# Reshaping an antibody against a DUF3006 protein

Our target was a bacterial protein containing a DUF3006 domain. The site was a patch of beta strands with adjoining loops and part of a helix, where charged side chains mingled with hydrophobic ones.

Here is the target sequence: MKKLPRIEVGYHAFARGAEEEFGAVRDVRPADKEIIVDVEDFGDVPVPLDAVEAVVEQKVIIDVSQLDEDVRQAIANAHRDEDYP

And here is the starting antibody Fv: VH: EVQLLESGGGVVQPGGSLRLSCAASGFIDINLAMNWVRQAPGRGLEWVSAIRGPRGKTYYADSVKGRFTISRDNSKNTLYLQMNSLRAEDTAVYYCAKDNEQRMPGFIVQLMGYWGQGTLVTVSS VL: DIVMTQSPLSLPVTPGEPASISCRSSQSLVKINGSSYLDWYLQKPGQSPQLLIYLASNRFSGVPDRFSGSGSGTDFTLKISRVEAEDVGVYYCMQSLQKVHTFGQGTRLEIK

Predicted complex (target, then binder):
């Protein structure tokens, strides 16, 4: 079990190596060993703490390979500058 | 168990201001959204505004942007709607609604599951 | 904004008979998770709105099983298999796909 700095609500969520966040921590649930991340254009996703690789400078770095394929696709599409209604 | 009570409605002239409050009791997850929804007399529902998430991002219907400001005081479990530059078409019952959480396979959805009884705002000369 | 259009706007029914309400959105309500972000509300006379159906087809807690929702994308239906007197009120669909939500104009269900 890796030792991570405390994760707080509001921290930005990044995939490893990404320059832009794909979401933010909405809740931290230690009893369930998870955090809830609001993923842009997907919704709230339970992310296991084991998928958190690092916590630095109010950011959580997430190993997205541990997430479902549809979540990974939403993360890949995050940061679009324009959307059509 | 969650209960919401709106207050602050009343009669005001066009161009005036009012501040609505919504006091929440019971278990409140401050990270779930709170909303204002209004209903003009004899008309349908109109979603007005929400404050969402831990950073308190705010969202507004186009009809109220620049005139209304949603805010919350987490220490008092209270939601506010500051209404400025009021117009006759703002006359409505204003409802407070609180999201609850529903866990789905692979994601979580927020639903407006808790509603107050509403407070009446009348804008007339 | 996403426009939500309901039909019919007025629906007189005989108790014990089925009722069906249509809702159409101006654009698809599907997120990448595969769900359609369409909810149904009932406002009984003199009451606050109450949630009936979420994500097109899921009944909210305490909602009787005579209520069902169906549809995906842009076309949605709420059905009541056997209308009871307590079902009188105005039914609204609402999209929650976007952070700015929008309601349909409402369908008034009345006993004839």
């Amino acid at each position: 079990m890796k030792k991570l700095p405390r994760i707080e609500v509001g921290y930005h969520a990044f995939a490893r190596g990404a320059e832009e966040e794909f979401g933010a921590v909405r809740d931290v649930r230690p009893a369930d060993k998870e955090i809830i991340v609001d993923v842009e254009d997907f919704g709230d996703v339970p992310v296991p703490l084991d998928a958190v690789e690092a916590v630095v400078e109010q950011k959580v770095i997430i190993d997205v390979s541990q997430l479902d394929e549809d979540v990974r696709q939403a993360i890949a599409n995050a940061h679009r500058d324009e959307d059509y209604p | 168990e969650v209960q919401l009570l709106e207050s602050g409605g009343g009669v005001v002239q066009p161009g005036g201001s009012l501040r609505l409050s919504c006091a929440a009791s019971g278990f409140i997850d401050i990270n779930l959204a709170m909303n204002w929804v209004r209903q003009a007399p004899g008309r349908g529902l109109e979603w007005v505004s929400a404050i969402r998430g831990p950073r308190g991002k705010t969202y507004y219907a186009d009809s109220v942007k620049g005139r209304f400001t949603i805010s919350r005081d987490n220490s008092k479990n209270t939601l506010y709607l500051q209404m400025n530059s009021l117009r006759a078409e703002d006359t409505a019952v204003y409802y407070c609604a609180k999201d609850n959480e529903q866990r789905m396979p692979g994601f979580i959805v927020q639903l407006m599951g808790y509603w107050g009884q509403g407070t009446l705002v009348t804008v007339s000369s | 904004d996403i426009v939500m259009t309901q039909s019919p706007l007025s629906l007189p029914v005989t108790p014990g008979e089925p009722a069906s309400i249509s809702c159409r959105s101006s654009q698809s309500l599907v997120k990448i998770n595969g769900s359609s972000y369409l909810d149904w509300y009932l406002q009984k006379p003199g009451q606050s709105p109450q949630l009936l159906i979420y994500l097109a087809s899921n009944r909210f807690s305490g909602v009787p099983d005579r209520f069902s929702g169906s549809g995906s994308g842009t076309d949605f239906t709420l059905k009541i298999s056997r209308v009871e007197a307590e079902d009188v009120g105005v039914y609204y669909c609402m999209q929650s796909l976007q952070k700015v939500h929008t309601f349909g104009q409402g369908t008034r269900l009345e006993i004839k």

I'll mark the antibody's heavy-chain residues H: and its light-chain residues L:, leaving target residues unprefixed. Numbering runs sequentially along each chain. A script chose the swaps, and each trial was built on and compared with the best design so far, the incumbent. Nothing was measured: the structures were predictions, and the effect of every change was inferred from them.

## Trial 1: H:R55Q, H:R103S and H:I108F

We began with three heavy-chain swaps. H:Arg55, in CDR-H2, hydrogen-bonded to His12. In CDR-H3, H:Arg103 formed a salt bridge with Glu34, close to Arg29 and Pro46, while H:Ile108 rested on Ile36, Asp44 and Pro46 and joined Asp44 backbone to backbone.

Relative to the incumbent, the swaps seemed to disfavor the predicted complex. No reliable pose emerged, so I can only suggest why: serine could not replace the salt bridge, and phenylalanine may have been too bulky.

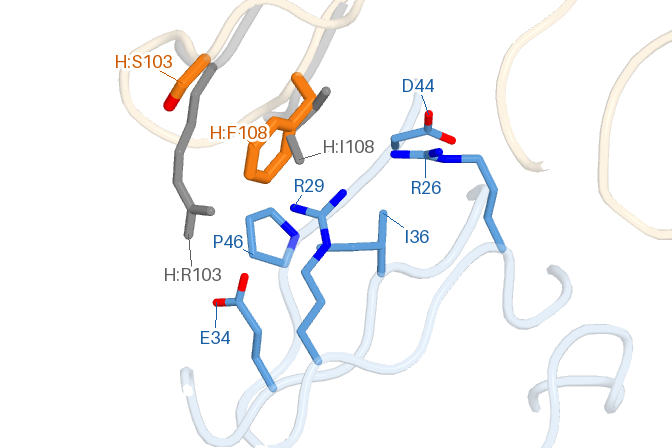
H:I108F and H:R103S near Glu34, Ile36, Asp44 and Pro46, overlaid on the earlier pose, with old side chains gray, new ones orange and target residues blue. Only one of the repeated predictions is pictured each time, with dashes for its possible hydrogen bonds; the text counts only contacts that most of the models share.

## Trial 2: H:R55F, H:R103G and H:G106Y

The same two arginines, partners of His12 and Glu34, changed along with H:Gly106, which brushed Phe42, Val45, Pro46 and Asp68.

This variant was probably a weaker binder than the incumbent, by prediction. Its placement was uncertain. Losing the Glu34 partner was again a suspect, as was fitting a large ring where only glycine had been.

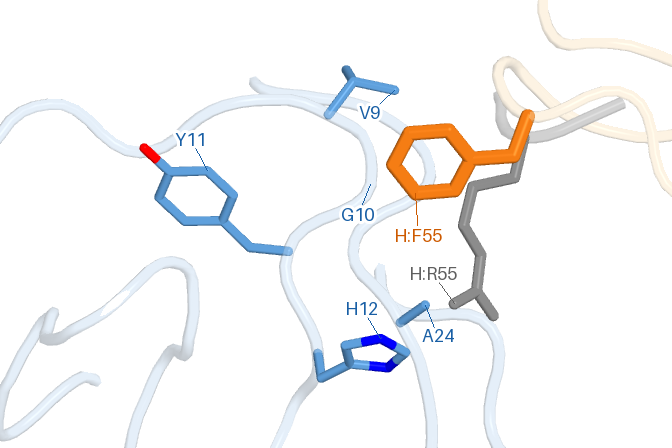
H:R55F near Val9, Gly10 and His12, overlaid on the earlier pose.

## Trial 3: H:P54N, H:F107L and H:I108E

H:Pro54 lay against Val9, Gly10 and Arg26. H:Phe107 grazed Phe42, Asp44 and Pro46, and H:Ile108 sat on Ile36, Asp44 and Pro46.

The variant's predicted affinity decreased, and no dependable arrangement was found. Glutamate would plausibly be unwelcome on a greasy patch beside an aspartate, though the other swaps may have contributed.

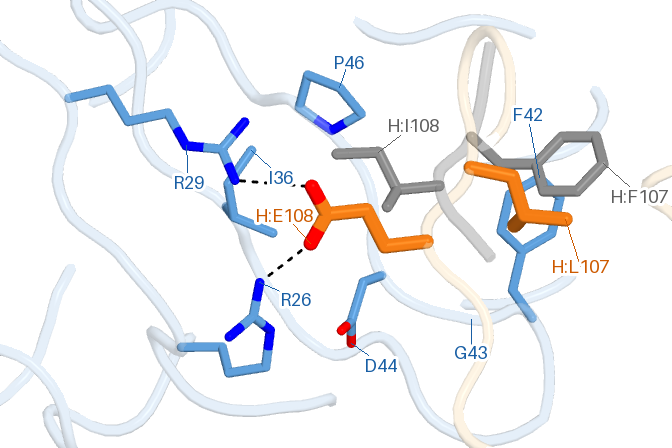
H:I108E and H:F107L with Ile36, Phe42, Asp44 and Pro46.

## Trial 4: H:F107Q, L:Q27W and L:I32V

H:Phe107 had only its light contacts around Phe42, and L:Gln27 had no lasting partner. L:Ile32, in CDR-L1, leaned on Phe42, Asp70 and Ala74.

Set against the incumbent, this was a weaker binder in the model. The pose could not be trusted. Both H:F107Q and L:I32V removed hydrophobic surface near Phe42, which may have mattered.

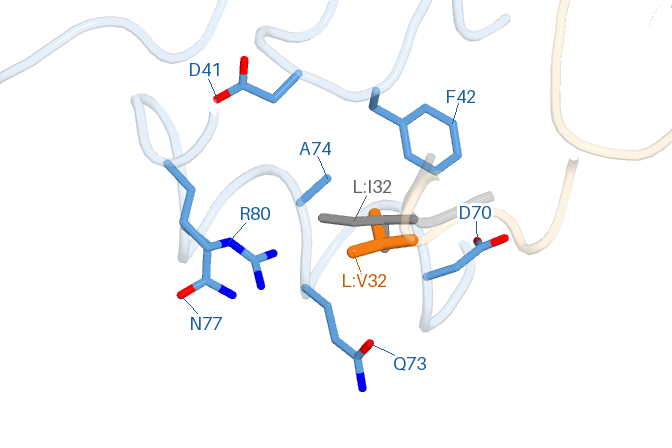
L:I32V near Phe42, Asp70 and Ala74.

## Trial 5: H:R55S, H:E101P and H:I108V

Alongside H:Arg55 at His12 and H:Ile108 on its strand, this trial changed H:Glu101, which formed salt bridges with both Arg26 and Arg29.

The swaps appeared to work against the modelled complex, leaving its geometry unresolved. Proline would remove the charge and constrain the loop, and valine would cover less of the strand.

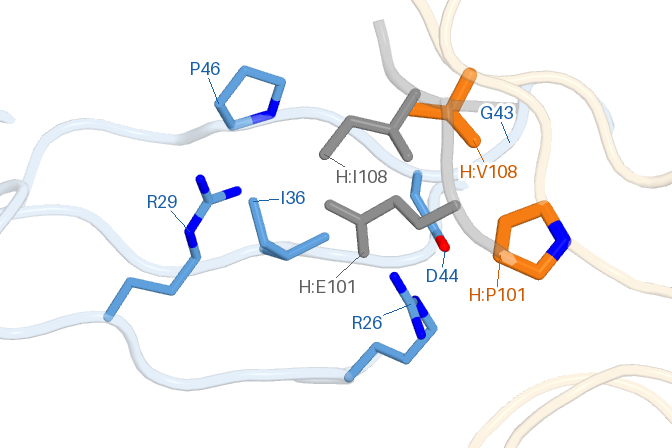
H:I108V and H:E101P with Arg26, Arg29, Ile36 and Asp44.

## Trial 6: H:E101L and L:K31L

Two charged residues became leucines: H:Glu101, between the target's arginines, and L:Lys31, which lay against Phe42.

The computed comparison suggested weaker binding than the incumbent's, again without a credible pose. Leucine had no way to balance two positive charges, making H:E101L my leading suspect.

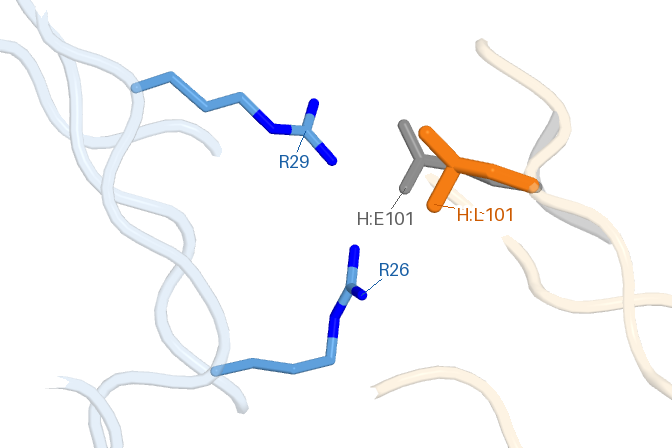
H:E101L beside Arg26 and Arg29, overlaid on the earlier pose.

## Trial 7: H:R55H and L:L97F

H:Arg55 touched and hydrogen-bonded to His12. L:Leu97, in CDR-L3, made no sustained contact with the target.

Predicted affinity increased greatly, and this variant became the incumbent. H:His55 nestled against Gly10 and His12 and hydrogen-bonded to the Gly10 backbone, while L:Phe97 stayed out of contact. The compact ring may have suited that edge, or the phenylalanine may have supported neighboring loops. The trial could not separate them.

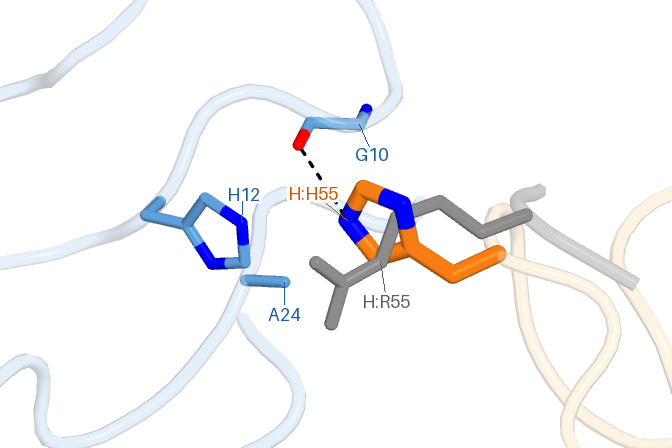
H:R55H beside Gly10 and His12.

## Trial 8: H:N31Q and L:N33H

H:Asn31, in CDR-H1, rested on Arg26 and hydrogen-bonded to its backbone. L:Asn33 touched Phe42.

Against the new incumbent, the variant was predicted to be a weaker binder. H:Gln31 touched Val9 and Arg26 but lacked the hydrogen bond, and L:His33 reached Asp70 as well as Phe42. The added contacts perhaps failed to repay the lost bond.

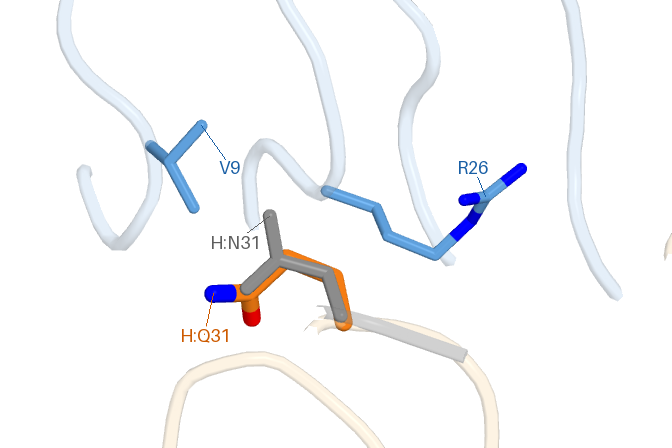
H:N31Q near Val9 and Arg26.

## Trial 9: H:H55G, H:Q102I and L:I32L

H:His55 held its contacts with Gly10 and His12, H:Gln102 had no regular partner, and L:Ile32 now lay on Phe42 and Gln73.

These swaps seemed to favor the predicted complex, and all three were carried forward. The pose shifted. L:Leu32 fitted against Asp41, Phe42 and Ala74, with a backbone-to-backbone hydrogen bond to Asp41. L:Asn33 bonded to the Phe42 backbone, L:Lys31 gained contact with Phe42, and H:Asn31 met Asp27.

Meanwhile, CDR-H1 lost its hold on Arg26, and neither H:Gly55 nor H:Ile102 kept steady contact. I infer that a better-seated CDR-L1 outweighed those losses, and that the histidine's contacts were dispensable in this pose.

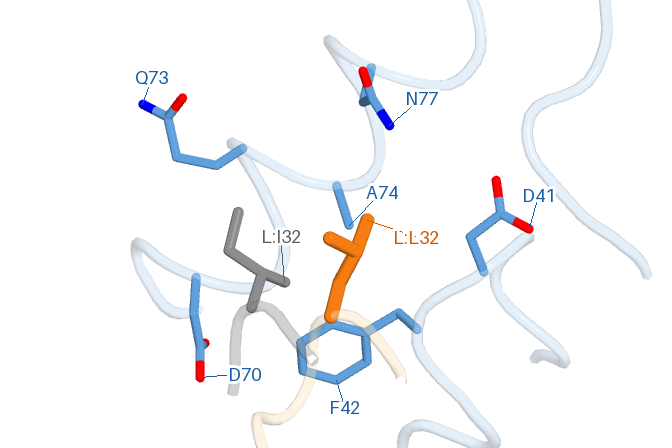
L:I32L with Asp41, Phe42, Gln73 and Ala74.

## Trial 10: H:R52K, H:P105T and L:L32I

H:Arg52 skimmed Arg26, and H:Pro105 had no consistent contact. L:Leu32 was seated on Asp41, Phe42 and Ala74.

Versus the incumbent, this was probably a much weaker binder in the model. L:Ile32 touched Phe42, Asp70 and Ala74, but the Asp41 backbone bond was gone. Neither new heavy-chain residue engaged the target, although H:Pro54 met Val9. Isoleucine's branching near the backbone may have hindered the bond, and losing proline may have loosened CDR-H3.

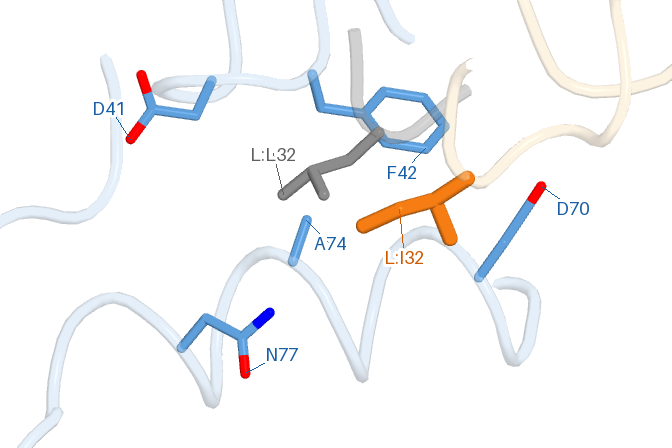
L:L32I near Asp41, Phe42, Asp70 and Ala74.

## Trial 11: H:E101Y, H:I108N and H:Q110R

All three swaps fell in CDR-H3. H:Glu101 bridged Arg26 and Arg29, H:Ile108 covered Ile36 and Pro46 while bonding to the Asp44 backbone, and H:Gln110 grazed Arg26 and Asp44.

Computed affinity decreased sharply, and the antibody adopted a different pose. H:Tyr101 lay on Ala24, H:Asn108 hydrogen-bonded with Arg26 and Asp38, and H:Arg110 paired with Glu21. These new interactions apparently could not replace the original charge pairing and hydrophobic anchor.

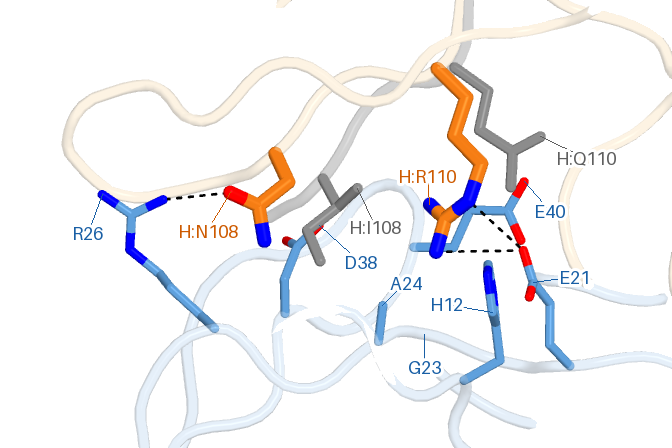
H:I108N and H:Q110R near Glu21, Arg26 and Asp38, with the old binder overlaid on the new pose.

## Trial 12: H:G106T and L:K99D

H:Gly106 made glancing contact with Phe42, Val45 and Pro46. L:Lys99, in CDR-L3, formed a salt bridge with Asp38.

The variant was predicted to be a stronger binder than the incumbent, and replaced it. H:Thr106 settled against Phe42 and Asp68, and L:Asp99 paired with Arg26, which H:Glu101 released. Around them, H:Tyr59 hydrogen-bonded to Arg26, H:Arg52 formed a salt bridge with Asp27, and H:Asn31 moved from Asp27 to Arg29.

Notice that each of the two target arginines now had its own acidic partner. That network and the threonine's modest bulk could both have helped.

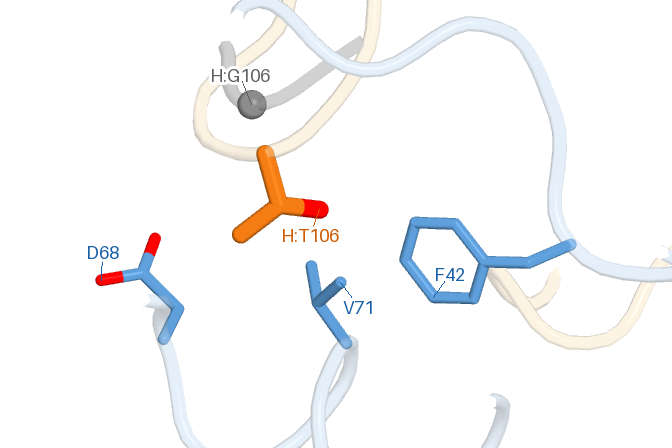
H:G106T with Phe42, Asp68 and Val71.

## Trial 13: H:G53P and H:G56N

These CDR-H2 glycines were at the fringe, H:Gly53 just reaching Asp27 and H:Gly56 just reaching Val9.

Relative to the incumbent, the swaps seemed to disfavor the modelled complex. H:Pro53 brushed Arg26, and H:Asn56 found no steady partner. H:Pro54 gained Val9 and H:Thr106 bonded to Asp70, but the new contacts of H:Asn31, H:Arg52 and H:Tyr59 disappeared. Glycine's backbone freedom may have let the loop position its neighbors.

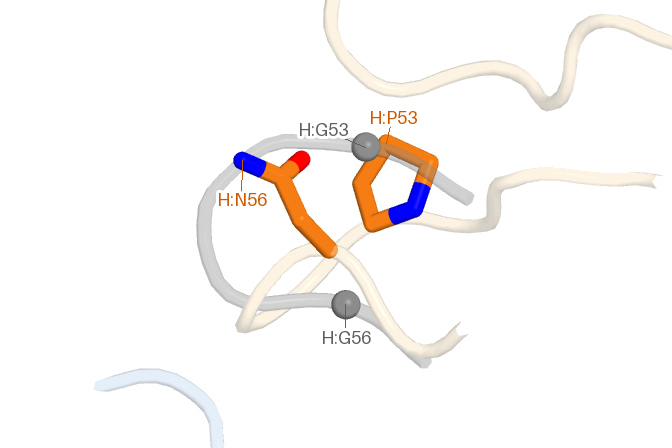
H:G53P and H:G56N, with the old binder overlaid on the new pose and no target residue close enough to draw.

## Trial 14: H:I102K and H:T106G

H:Ile102 had no stable target contact, while H:Thr106 rested on Phe42 and Asp68.

This variant was expected to bind more weakly than the incumbent. H:Lys102 also went unpartnered, and H:Gly106 only skimmed the surface. H:Asn31 returned to Asp27, forming a hydrogen bond, while H:Arg52 and H:Tyr59 lost their polar links. With L:Asp99 still present, this suggested that the aspartate alone did not secure the network.

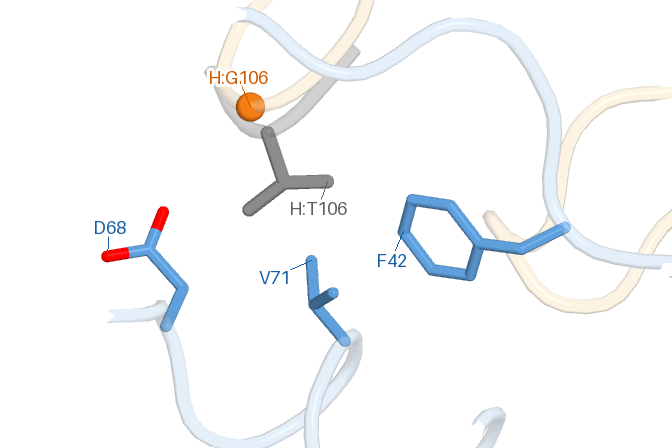
H:T106G near Phe42, Asp68 and Val71.

## Trial 15: H:R52D, L:N33L and L:Y37N

H:Arg52 paired with Asp27 and lay against Arg26 despite their like charges. L:Asn33 touched Phe42 and bonded to its backbone, and L:Tyr37 grazed Phe42 and Gly43.

Predicted affinity fell steeply. H:Asp52 scarcely reached Arg26, L:Leu33 touched Phe42 and Asp70 without the hydrogen bond, and L:Asn37 lost contact. Arg26 also lost H:Tyr59 and L:Asp99, and Arg29 lost H:Asn31. An acid near Arg26 might sound attractive, but it was probably too short, and unsuited to Asp27.

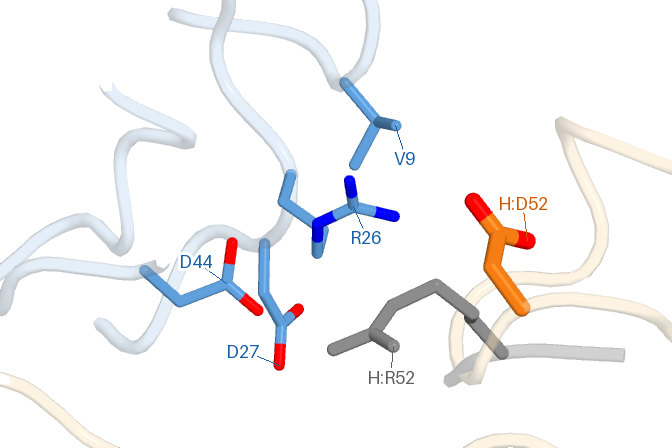
H:R52D with Val9, Arg26, Asp27 and Asp44.

## Trial 16: H:R52K, H:T106G and L:D99K

Here the swaps reached H:Arg52 at Arg26 and Asp27, H:Thr106 at Phe42 and Asp68, and L:Asp99 at Arg26.

Set against the incumbent, the variant was a weaker binder by computation. H:Lys52 made no lasting contact and H:Gly106 only faint ones. The older arrangement returned, with L:Lys99 on Asp38, H:Glu101 on Arg26 and H:Asn31 on Asp27, while H:Tyr59 left Arg26 and H:Ile108 lost side-chain contact with Asp44. Undoing trial 12 could explain the decline, so the cost of H:R52K remained unclear.

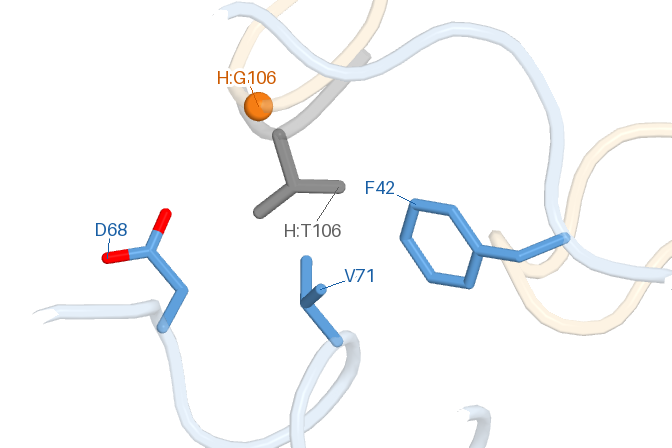
H:T106G beside Phe42, Asp68 and Val71.

## Trial 17: H:R103S and L:Y37M

H:Arg103 held its salt bridge with Glu34, near the like-charged Arg29. L:Tyr37 lightly touched Phe42 and Gly43.

The pair seemed to strongly disfavor the predicted complex. Neither replacement kept a steady contact, and H:Arg52 lost Asp27. As trials 1 and 2 hinted, reaching Glu34 may have been worth the repulsion from Arg29, though the tyrosine could also have been supporting the interface.

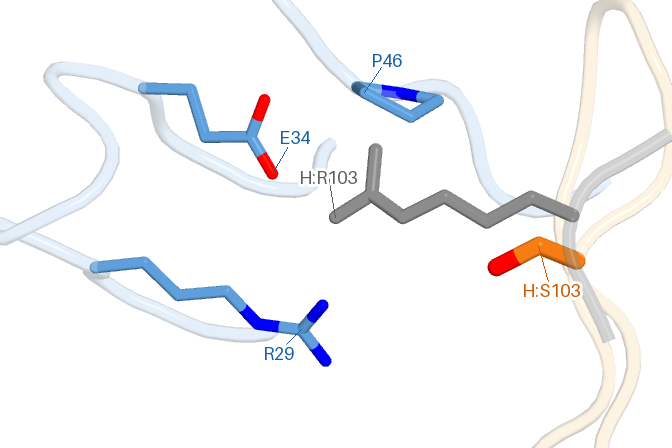
H:R103S near Arg29, Glu34 and Pro46.

## Trial 18: H:T106E and L:D99T

H:Thr106 sat against Phe42 and Asp68, and L:Asp99 was paired with Arg26.

Versus the incumbent, this was probably a far weaker binder in the model. H:Glu106 pressed against Asp68 and Asp70, both negative like itself, and L:Thr99 had no steady partner. H:Arg52 and H:Tyr59 lost their polar links, and H:Asn31 slid from Arg29 to Asp27. Added repulsion and a lost salt bridge likely compounded each other.

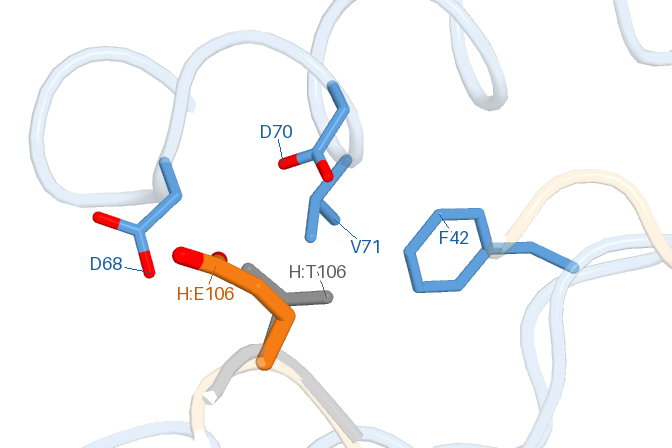
H:T106E with Phe42, Asp68, Asp70 and Val71.

## The design overall

The best design was the one from trial 12, carrying H:R55G, H:Q102I, H:G106T, L:I32L, L:L97F and L:K99D. It was predicted to bind far better than the start, with a confidently modelled interface.

Here is its sequence: VH: EVQLLESGGGVVQPGGSLRLSCAASGFIDINLAMNWVRQAPGRGLEWVSAIRGPGGKTYYADSVKGRFTISRDNSKNTLYLQMNSLRAEDTAVYYCAKDNEIRMPTFIVQLMGYWGQGTLVTVSS VL: DIVMTQSPLSLPVTPGEPASISCRSSQSLVKLNGSSYLDWYLQKPGQSPQLLIYLASNRFSGVPDRFSGSGSGTDFTLKISRVEAEDVGVYYCMQSFQDVHTFGQGTRLEIK

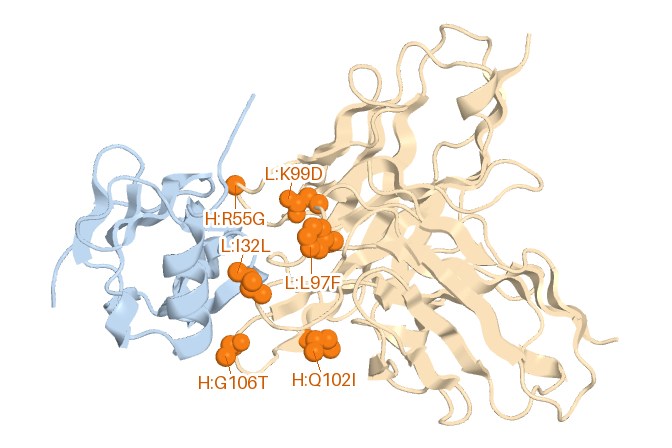
The whole final complex, with the target pale blue, the binder pale orange and side chains that differ from the start as orange spheres.

## What this target wants

No swap was tested alone, so take these as patterns. Along the charged strands, the predictions favored a partner for each charge: L:Asp99 and the hydrogen-bonding H:Tyr59 for Arg26, H:Glu101 for Arg29, and long, positive arginines at H:52 and H:103 for Asp27 and Glu34.

Around Phe42, they favored close fit and backbone hydrogen bonds. That meant isoleucine at H:108, covering Ile36 and Pro46 and bonding to Asp44, and a small, uncharged threonine at H:106. In CDR-L1, it meant L:Lys31 against Phe42, leucine at L:32 by Asp41, and asparagine at L:33 to reach the Phe42 backbone. Contacts alone did not explain the value of H:Gly55, H:Ile102 or L:Phe97.

The predictions argued against placing acids beside Asp27, Asp44, Asp68 or Asp70, stripping the charges from H:Glu101 and H:Arg103, or replacing H:Ile108. They also counseled care with lightly contacting residues such as H:Gly53, H:Gly56 and L:Tyr37, which may have held the main contacts in place.